# Editing a minibinder against a uroporphyrinogen decarboxylase domain protein

The target is a uroporphyrinogen decarboxylase (URO-D) domain-containing protein from the Terrabacteria group, and the sequence may cover just one domain. Its site comprises an exposed β-strand, neighbouring strands and loops, and a helical surface.

Target sequence: MGNITYFGDDLGMQKGIAIGQERWRKYLKPCYKKLYGMIKAKKQDALIYMHTDGCIWEIMPDLVECGVNMINPQYRANGLDNLVRVCKGKIPINLDLDRQLFPFATRSEIFDHVGECVKAMYLPQGGLGLNAELNYEVPLENIVAVLDALEKYRHYKS

Starting binder, 66 residues: SREEWERELRPIAAEQRRRIAAADAADAGDPSAPVNRATLTLTPGGLKYEVLLSPELNELVRRMLQ

Predicted complex (target, then binder):
């Protein structure tokens, strides 16, 4: 992608920012701001897409301030309520659905999970993508259920 | 077995790609159709399925995918 720079990093842990918000803002935020600023100064229409594992909702506004255009957060690590509060109507996300649910859930629970995320985060003006990563531990019938649920909610309008 | 799982995954992925292509074809040239994109990617570990639910940010994401 000519205009897109992808960043992956290990900023988060299960409960929060690995080094803590205060230290991240003091020591790392200026570095990210300088790096992203240099990228955009060189290419003014550059778009920055960022994925990081772990619990990072507390610094998502800081990442946008640094120049990030879209974030790829994990549902389970961040919590849906936190993502609604921080991102809905404010920060575009491509939401990683709950991969730990998929191996063990019923079809109904899979549909409920996808529906919950869409109903909580969807706005007609946008800002929401959903993705599901499905590996060997997921039974084939559950893979089909995830695909069916995402196709159902792809046409969500209300 | 993993080999059986991978073998049986392929027709599921192929069918889903056909559904995506049919939906895209149905929406082609219709300005009232939603600009919701779906992408299925086969990975070494399985598959990834992504759905964009956002007409206004579709331009941003479209640029990201180019």
């Amino acid at each position: 992608m000519g205009n897109i720079t992808y960043f992956g990093d290990d900023l988060g842990m299960q409960k929060g920012i690995a080094i803590g918000q205060e230290r991240w803002r003091k020591y790392l935020k200026p570095c990210y701001k300088k790096l992203y600023g240099m990228i955009k100064a060189k290419k003014q229409d550059a778009l920055i897409y960022m994925h990081t594992d772990g619990c990072i909702w507390e610094i998502m506004p800081d990442l946008v301030e640094c120049g990030v255009n879209m974030i790829n957060p994990q549902y389970r690590a961040n919590g849906l309520d936190n993502l609604v509060r921080v991102c809905k109507g404010k920060i575009p996300i491509n939401l990683d659905l709950d991969r730990q649910l998929f191996p063990f859930a019923t079809r109904s629970e899979i549909f409920d999970h996808v529906g919950e995320c869409v109903k909580a985060m969807y706005l007609p003006q946008g800002g929401l993508g959903l993705n599901a990563e499905l590996n060997y531990e997921v039974p084939l019938e559950n893979i089909v259920a995830v695909l069916d649920a995402l196709e159902k909610y792809r046409h969500y309008k209300s | 077995s993993r080999e059986e799982w991978e073998r049986e995954l392929r027709p599921i992925a192929a069918e889903q790609r056909r559904r995506i292509a049919a939906a895209d074809a149905a929406d082609a040239g219709d300005p009232s159709a939603p600009v919701n994109r779906a992408t299925l990617t086969l990975t070494p570990g399985g598959l990834k399925y992504e759905v964009l639910l956002s007409p206004e940010l579709n331009e941003l994401v479209r640029r990201m995918l180019q």

The binder's second strand pairs with the target backbone from L128 to L134. Its first helix lies against target L140, I143, V144 and L147, while its second covers target I4, L47, Y49, M70 and P92. All structures and outcomes here are computed predictions, not measurements. Each variant is compared with the parent sequence, the best design up to that point.

## Y49A, L52F and L57M

Binder Y49 pairs with target A132, touches L147 and L150, and hydrogen-bonds to E151. Binder L52 grazes target L128 and G129, and L57 rests on target P92, G126 and G127.

The variant ranks better and becomes the parent sequence. A49 keeps only the backbone pairing, F52 meets target N94 and G129, and M57 reaches target M70 and L128. Flexible methionine may fit this patch more closely, though the edits are not separated here.

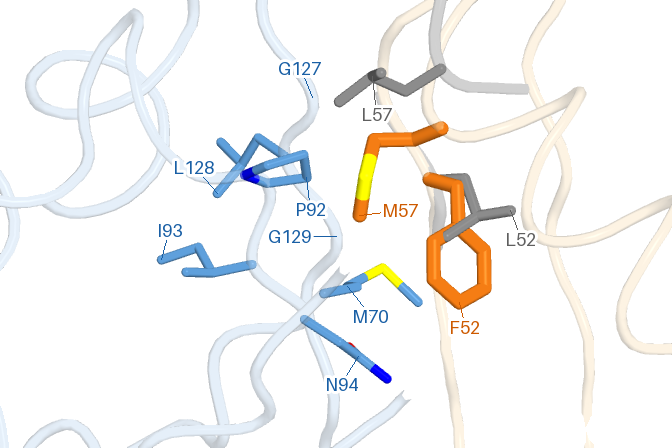
L57M and L52F near target M70, P92, N94 and G129, with old side chains gray, new ones orange and target residues blue. Throughout, dashed lines are the polar contacts of just the one model drawn; the text follows the consensus of the predictions, so the two can differ.

## N36R and L40W

In the binder's first strand, N36 hydrogen-bonds to the backbone of target R154, and L40 skims target L147.

This pair ranks far worse. R36 adds contacts with target Y122, H155 and Y156, while W40 finds no stable partner. Binder R2 and W5 lose interactions, so the added bulk may unsettle the first helix.

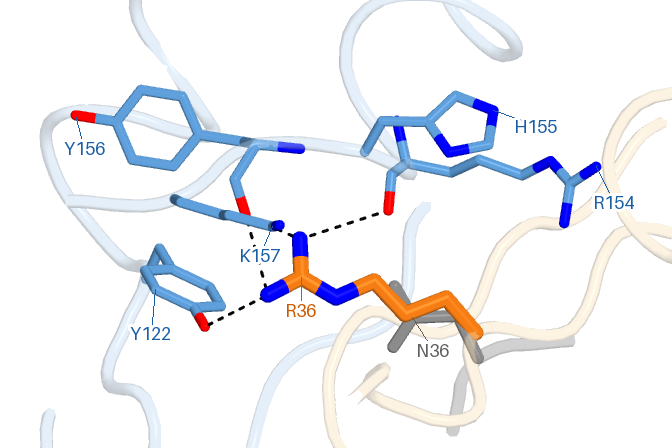
N36R beside target Y122, R154, H155 and Y156.

## D24W, L47K and K48R

D24, in the binder's first helix, forms a salt bridge with target R154. On the pairing strand, binder L47 and K48 touch target L134 and N131, respectively.

The variant is predicted to bind far worse. It cannot be placed reliably, leaving no new contacts to interpret. Losing the salt bridge and putting a charge against a hydrophobic surface are both plausible causes.

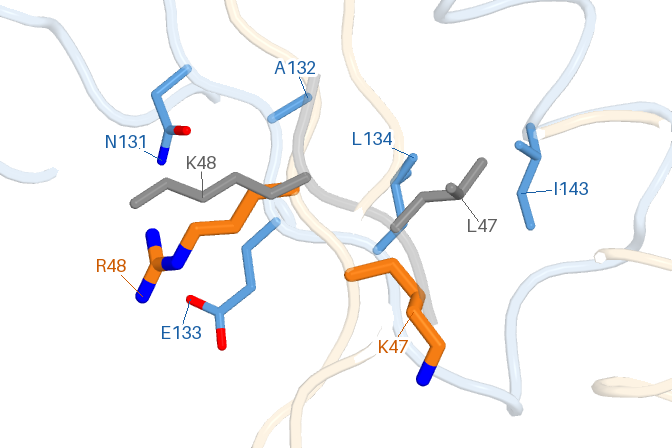
L47K and K48R near target N131, E133 and L134.

## N36E and S54W

Binder N36 and the loop residue S54 hydrogen-bond to the target backbone at R154 and G126, respectively.

Together the edits rank worse. E36 loses its hold, and W54 spreads over target P92 and G126 to L128. Binder M57 gives up target G127 and L128, suggesting that tryptophan competes for its space.

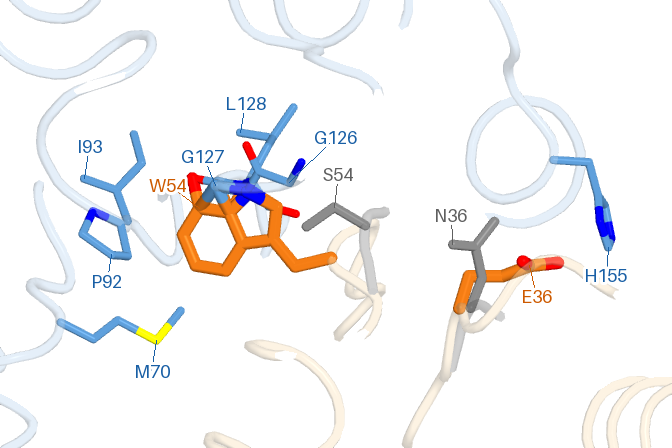
S54W and N36E with target P92, G127, L128 and H155.

## R2Q and Q16Y

Along the binder's first helix, R2 contacts target Y136 and Q16 leans on target L147.

The result is predicted to bind better, and both edits carry forward. Q2 preserves the old contacts. Y16 keeps L147 and adds packing and a hydrogen bond with target D148, while binder R19 gains a salt bridge to target E151. A ring tipped with a hydroxyl plausibly suits this partly polar surface, although Q2 may contribute.

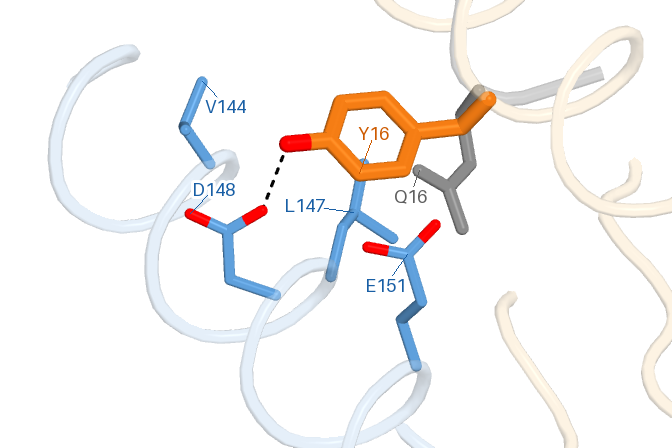
Q16Y against target V144, L147, D148 and E151.

## S1I, V61W and M64Q

Binder S1 brushes target Y136. In the second helix, V61 has no lasting contact, and M64 sits on target I4 and Y49.

This variant ranks worse. I1 is unengaged, W61 reaches target I4, Y49 and M70, and Q64 hydrogen-bonds to the I4 backbone but leaves Y49. The new packing may not offset a polar residue on a hydrophobic patch.

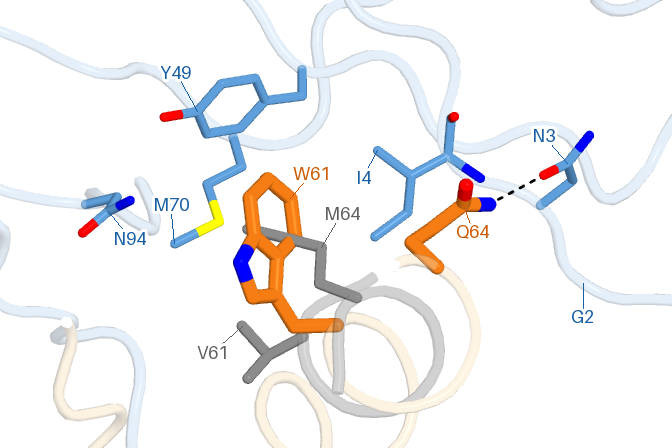
M64Q and V61W near target I4, Y49 and M70.

## F52L

Binder F52, lying on target M70, N94 and G129, reverts to leucine.

The ranking is about the same, and the parent sequence keeps F52. L52 makes only glancing contacts, so the ring seems dispensable. The earlier gain therefore probably owes more to Y49A, L57M or both.

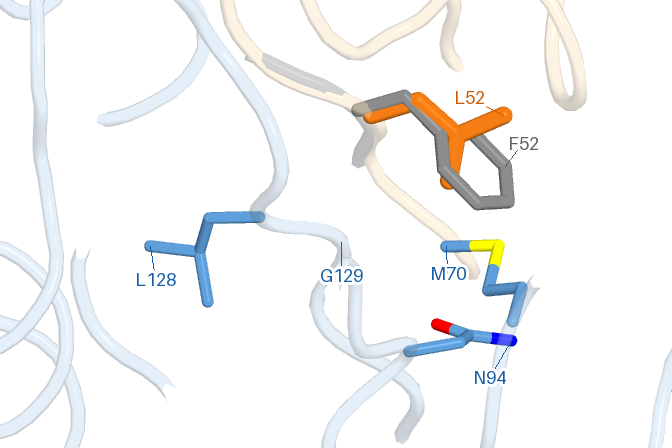
F52L beside target M70, N94, L128 and G129.

## G45A and L47N

The binder's loop residue G45 lightly touches target L134 to Y136. Binder L47 pairs with target L134 and nestles against it and L147.

Predicted binding is far worse. A45 has no stable contact, and N47 retains L134 but loses L147. Backbone pairing alone may be insufficient without a hydrophobic side chain, or the loop may need glycine's flexibility.

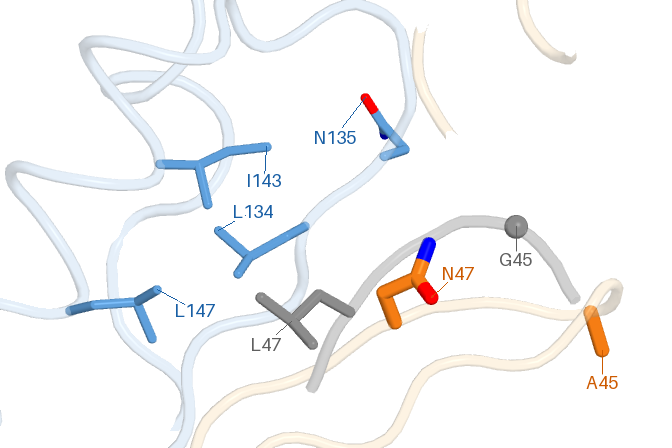
L47N and G45A near target L134, N135, I143 and L147.

## D24E, L60Q and V61I

Binder D24 bridges to target R154, L60 in the second helix covers target L47 and M70, and binder V61 makes no regular contact.

The combination ranks worse. E24 preserves the salt bridge and I61 picks up target M70, but Q60 loses it. Making position 60 polar is a likely cost.

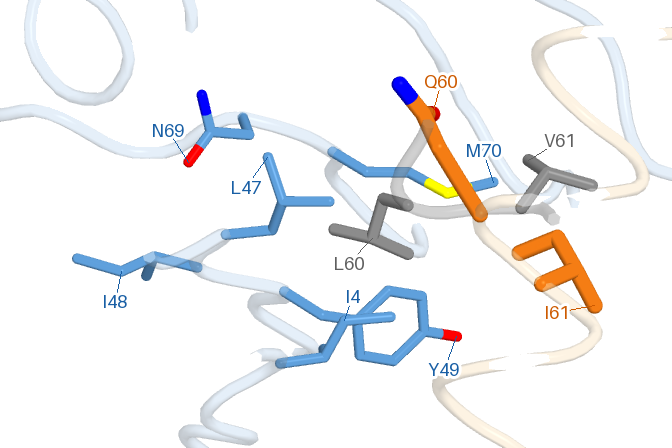
L60Q and V61I facing target L47, Y49 and M70.

## N36I and L60E

Binder N36 touches target R154 and hydrogen-bonds to its backbone, while L60 again starts on target L47 and M70.

The pair is predicted to bind worse. I36 contacts target R154 and H155 without the hydrogen bond, and E60 hardly reaches target L47. Either swap in polarity could be responsible.

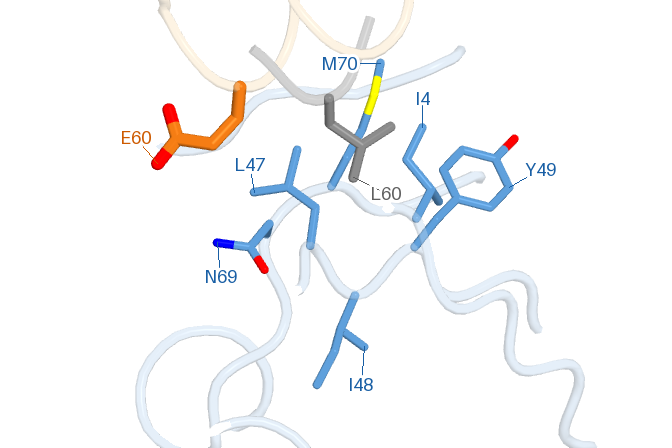
L60E near target L47, N69 and M70.

## K48M and E59L

Binder K48 lies along target E133, while E59 in the second helix has no consistent partner.

The ranking is essentially unchanged, and neither edit is kept. M48 touches target N131 and E133, and L59 stays uninvolved. The positive charge at position 48 appears unnecessary.

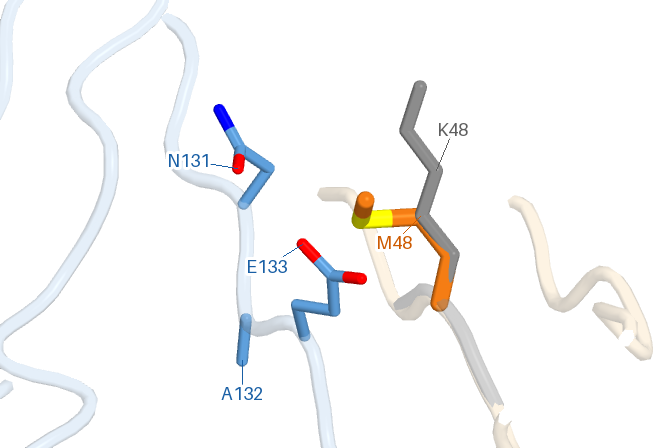
K48M alongside target N131, A132 and E133.

## S54G

Binder S54 links the pairing strand to the second helix and rests against target G126.

This single edit ranks better and joins the parent sequence. G54 itself makes little contact, but binder P55 now meets target Q125, and binder E56 forms a backbone hydrogen bond with Q125 and touches G126. Removing the side chain probably lets the turn settle against the target loop.

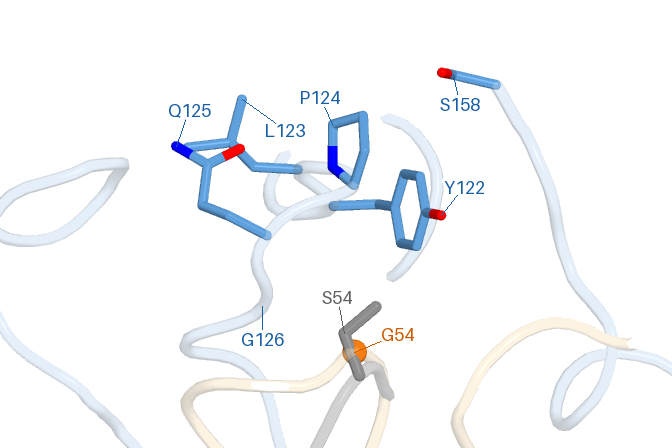
S54G beside target P124, Q125 and G126.

## E56I and M64V

At opposite ends of the binder's second helix, E56 engages target Q125 and G126, and M64 covers target I4, Y49 and M70.

The variant ranks worse. I56 touches Q125 without the backbone bond, and V64 reaches only target L47 and Y49. Both residues are β-branched, which may strain the helix, and valine lacks methionine's reach.

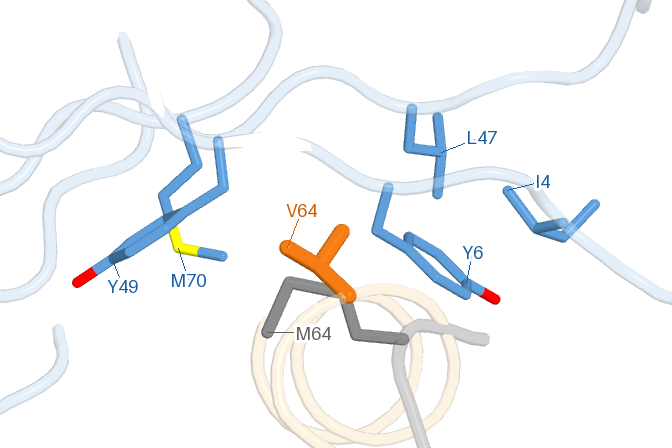
M64V against target I4, L47, Y49 and M70.

## D27E and A49L

D27, in the binder's first helix, touches and hydrogen-bonds to target H155. Binder A49 pairs with target A132 through its backbone.

These edits are predicted to bind worse, even though E27 adds a salt bridge to target R154 and L49 reaches target L147 and L150. Binder N36 and A38 lose interactions with R154, and binder L47 leaves L147, so the longer side chains may simply displace their neighbours.

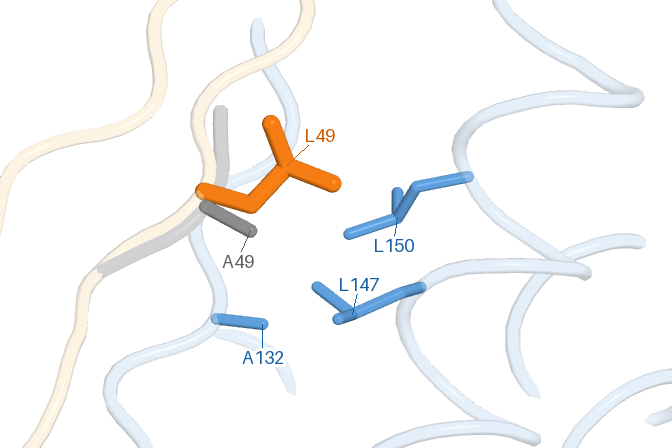
A49L near target A132, L147 and L150.

## E50D and E56A

On the pairing strand, binder E50 hydrogen-bonds to target N94 and touches N131. Binder E56 meets target Q125 and G126.

The shortened pair ranks worse. D50 hydrogen-bonds to both N94 and N131, while A56 keeps the Q125 bond but loses G126. Contacts also shift around target R154 and H155, with no clear explanation for the decline.

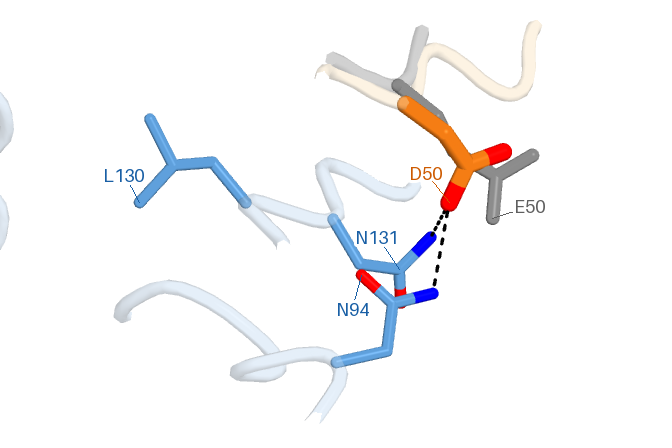
E50D with target N94, L130 and N131.

## A23G and M57H

A23, in the binder's first helix, grazes target R154 and H155. Binder M57 sits among target M70, P92, I93, G127 and L128.

This variant ranks far worse. G23 remains marginal, and H57 retains just a faint touch on G127. A rigid, polar ring probably cannot replace methionine here, though glycine may also destabilize the helix.

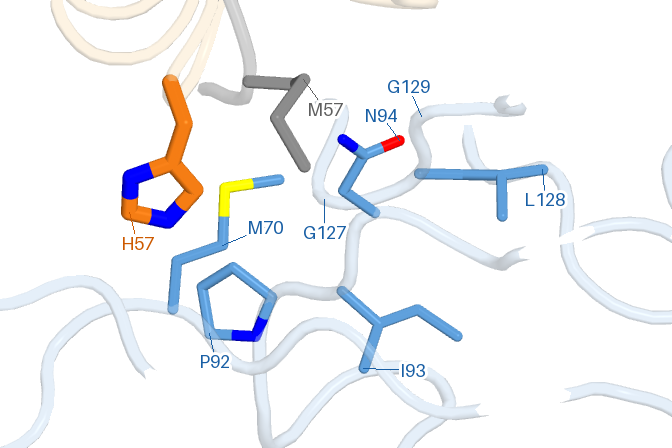
M57H among target M70, P92, I93, G127 and L128.

## N36Q, L53R and L65Q

Binder N36 hydrogen-bonds to target R154. Binder L53 pairs with target L128 and tucks against V118, Y122 and R154, while L65, near the binder's end, has no persistent contact.

The trio is predicted to bind far worse. Q36 still engages R154, and Q65 remains free. R53 gains hydrogen bonds to the target backbone at Y153, R154 and Y156 but leaves V118. Those bonds may not repay the cost of a charge in a largely hydrophobic pocket.

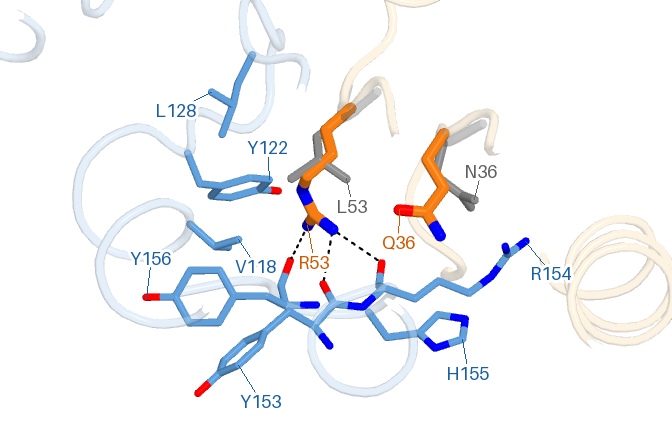
L53R and N36Q near target V118, Y122, Y153 and R154.

## K48E and F52Y

On the binder's pairing strand, K48 touches target E133, and F52 covers target N94 and G129.

The variant ranks about level with the parent sequence and is not adopted. E48 hydrogen-bonds to target N131, and Y52 keeps only G129. Both positions again look tolerant.

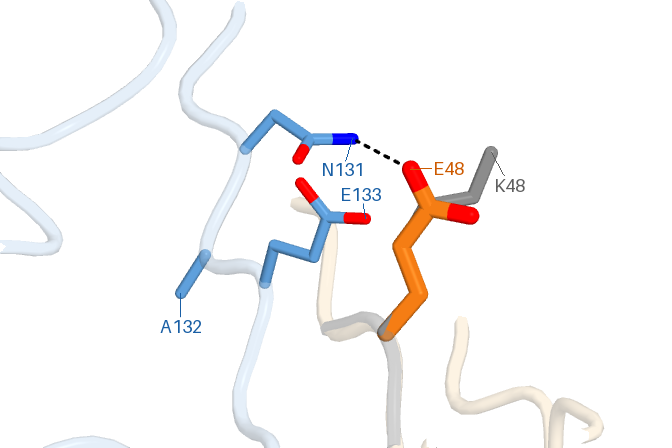
K48E beside target N131, A132 and E133.

## The design with R2Q, Q16Y, Y49A, L52F, S54G and L57M

The best design ranks far better than the start, and its interface is predicted with confidence.

Final sequence: SQEEWERELRPIAAEYRRRIAAADAADAGDPSAPVNRATLTLTPGGLKAEVFLGPEMNELVRRMLQ

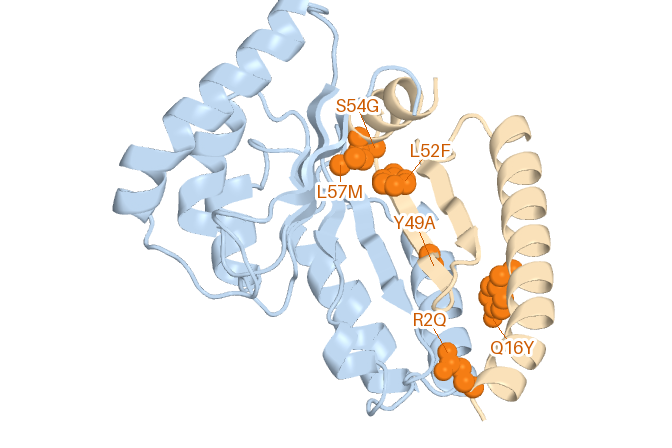
The final complex, with the target pale blue, the binder pale orange and side chains that differ from the start as orange spheres.

## What this target wants from a binder

The predictions favor a strand paired with target L128 to L134, with hydrophobic side chains at binder positions 47, 51 and 53. Alanine suffices at 49, glutamate remains at 50, and 48 and 52 accept some variety. Glycine at 54, the only improvement isolated as a single edit, appears to seat the turn against target Q125 and G126.

On one flank, the favored binder lays W5, L9 and I12 on the target's hydrophobic helix, with Y16 and R19 facing target D148 and E151. Binder D24, D27 and N36 provide polar partners for target R154 and H155. On the other flank, the predictions favor flexible hydrophobic side chains: methionine at binder positions 57 and 64, and leucine at 60.

The warnings come from combined edits and so are less certain. The predictions disfavor polar or charged residues at binder positions 47, 53, 57, 60 and 64, bulk at 49 and 54, and replacing N36 or E56. Added contacts seem to help little when they displace ones the binder already makes.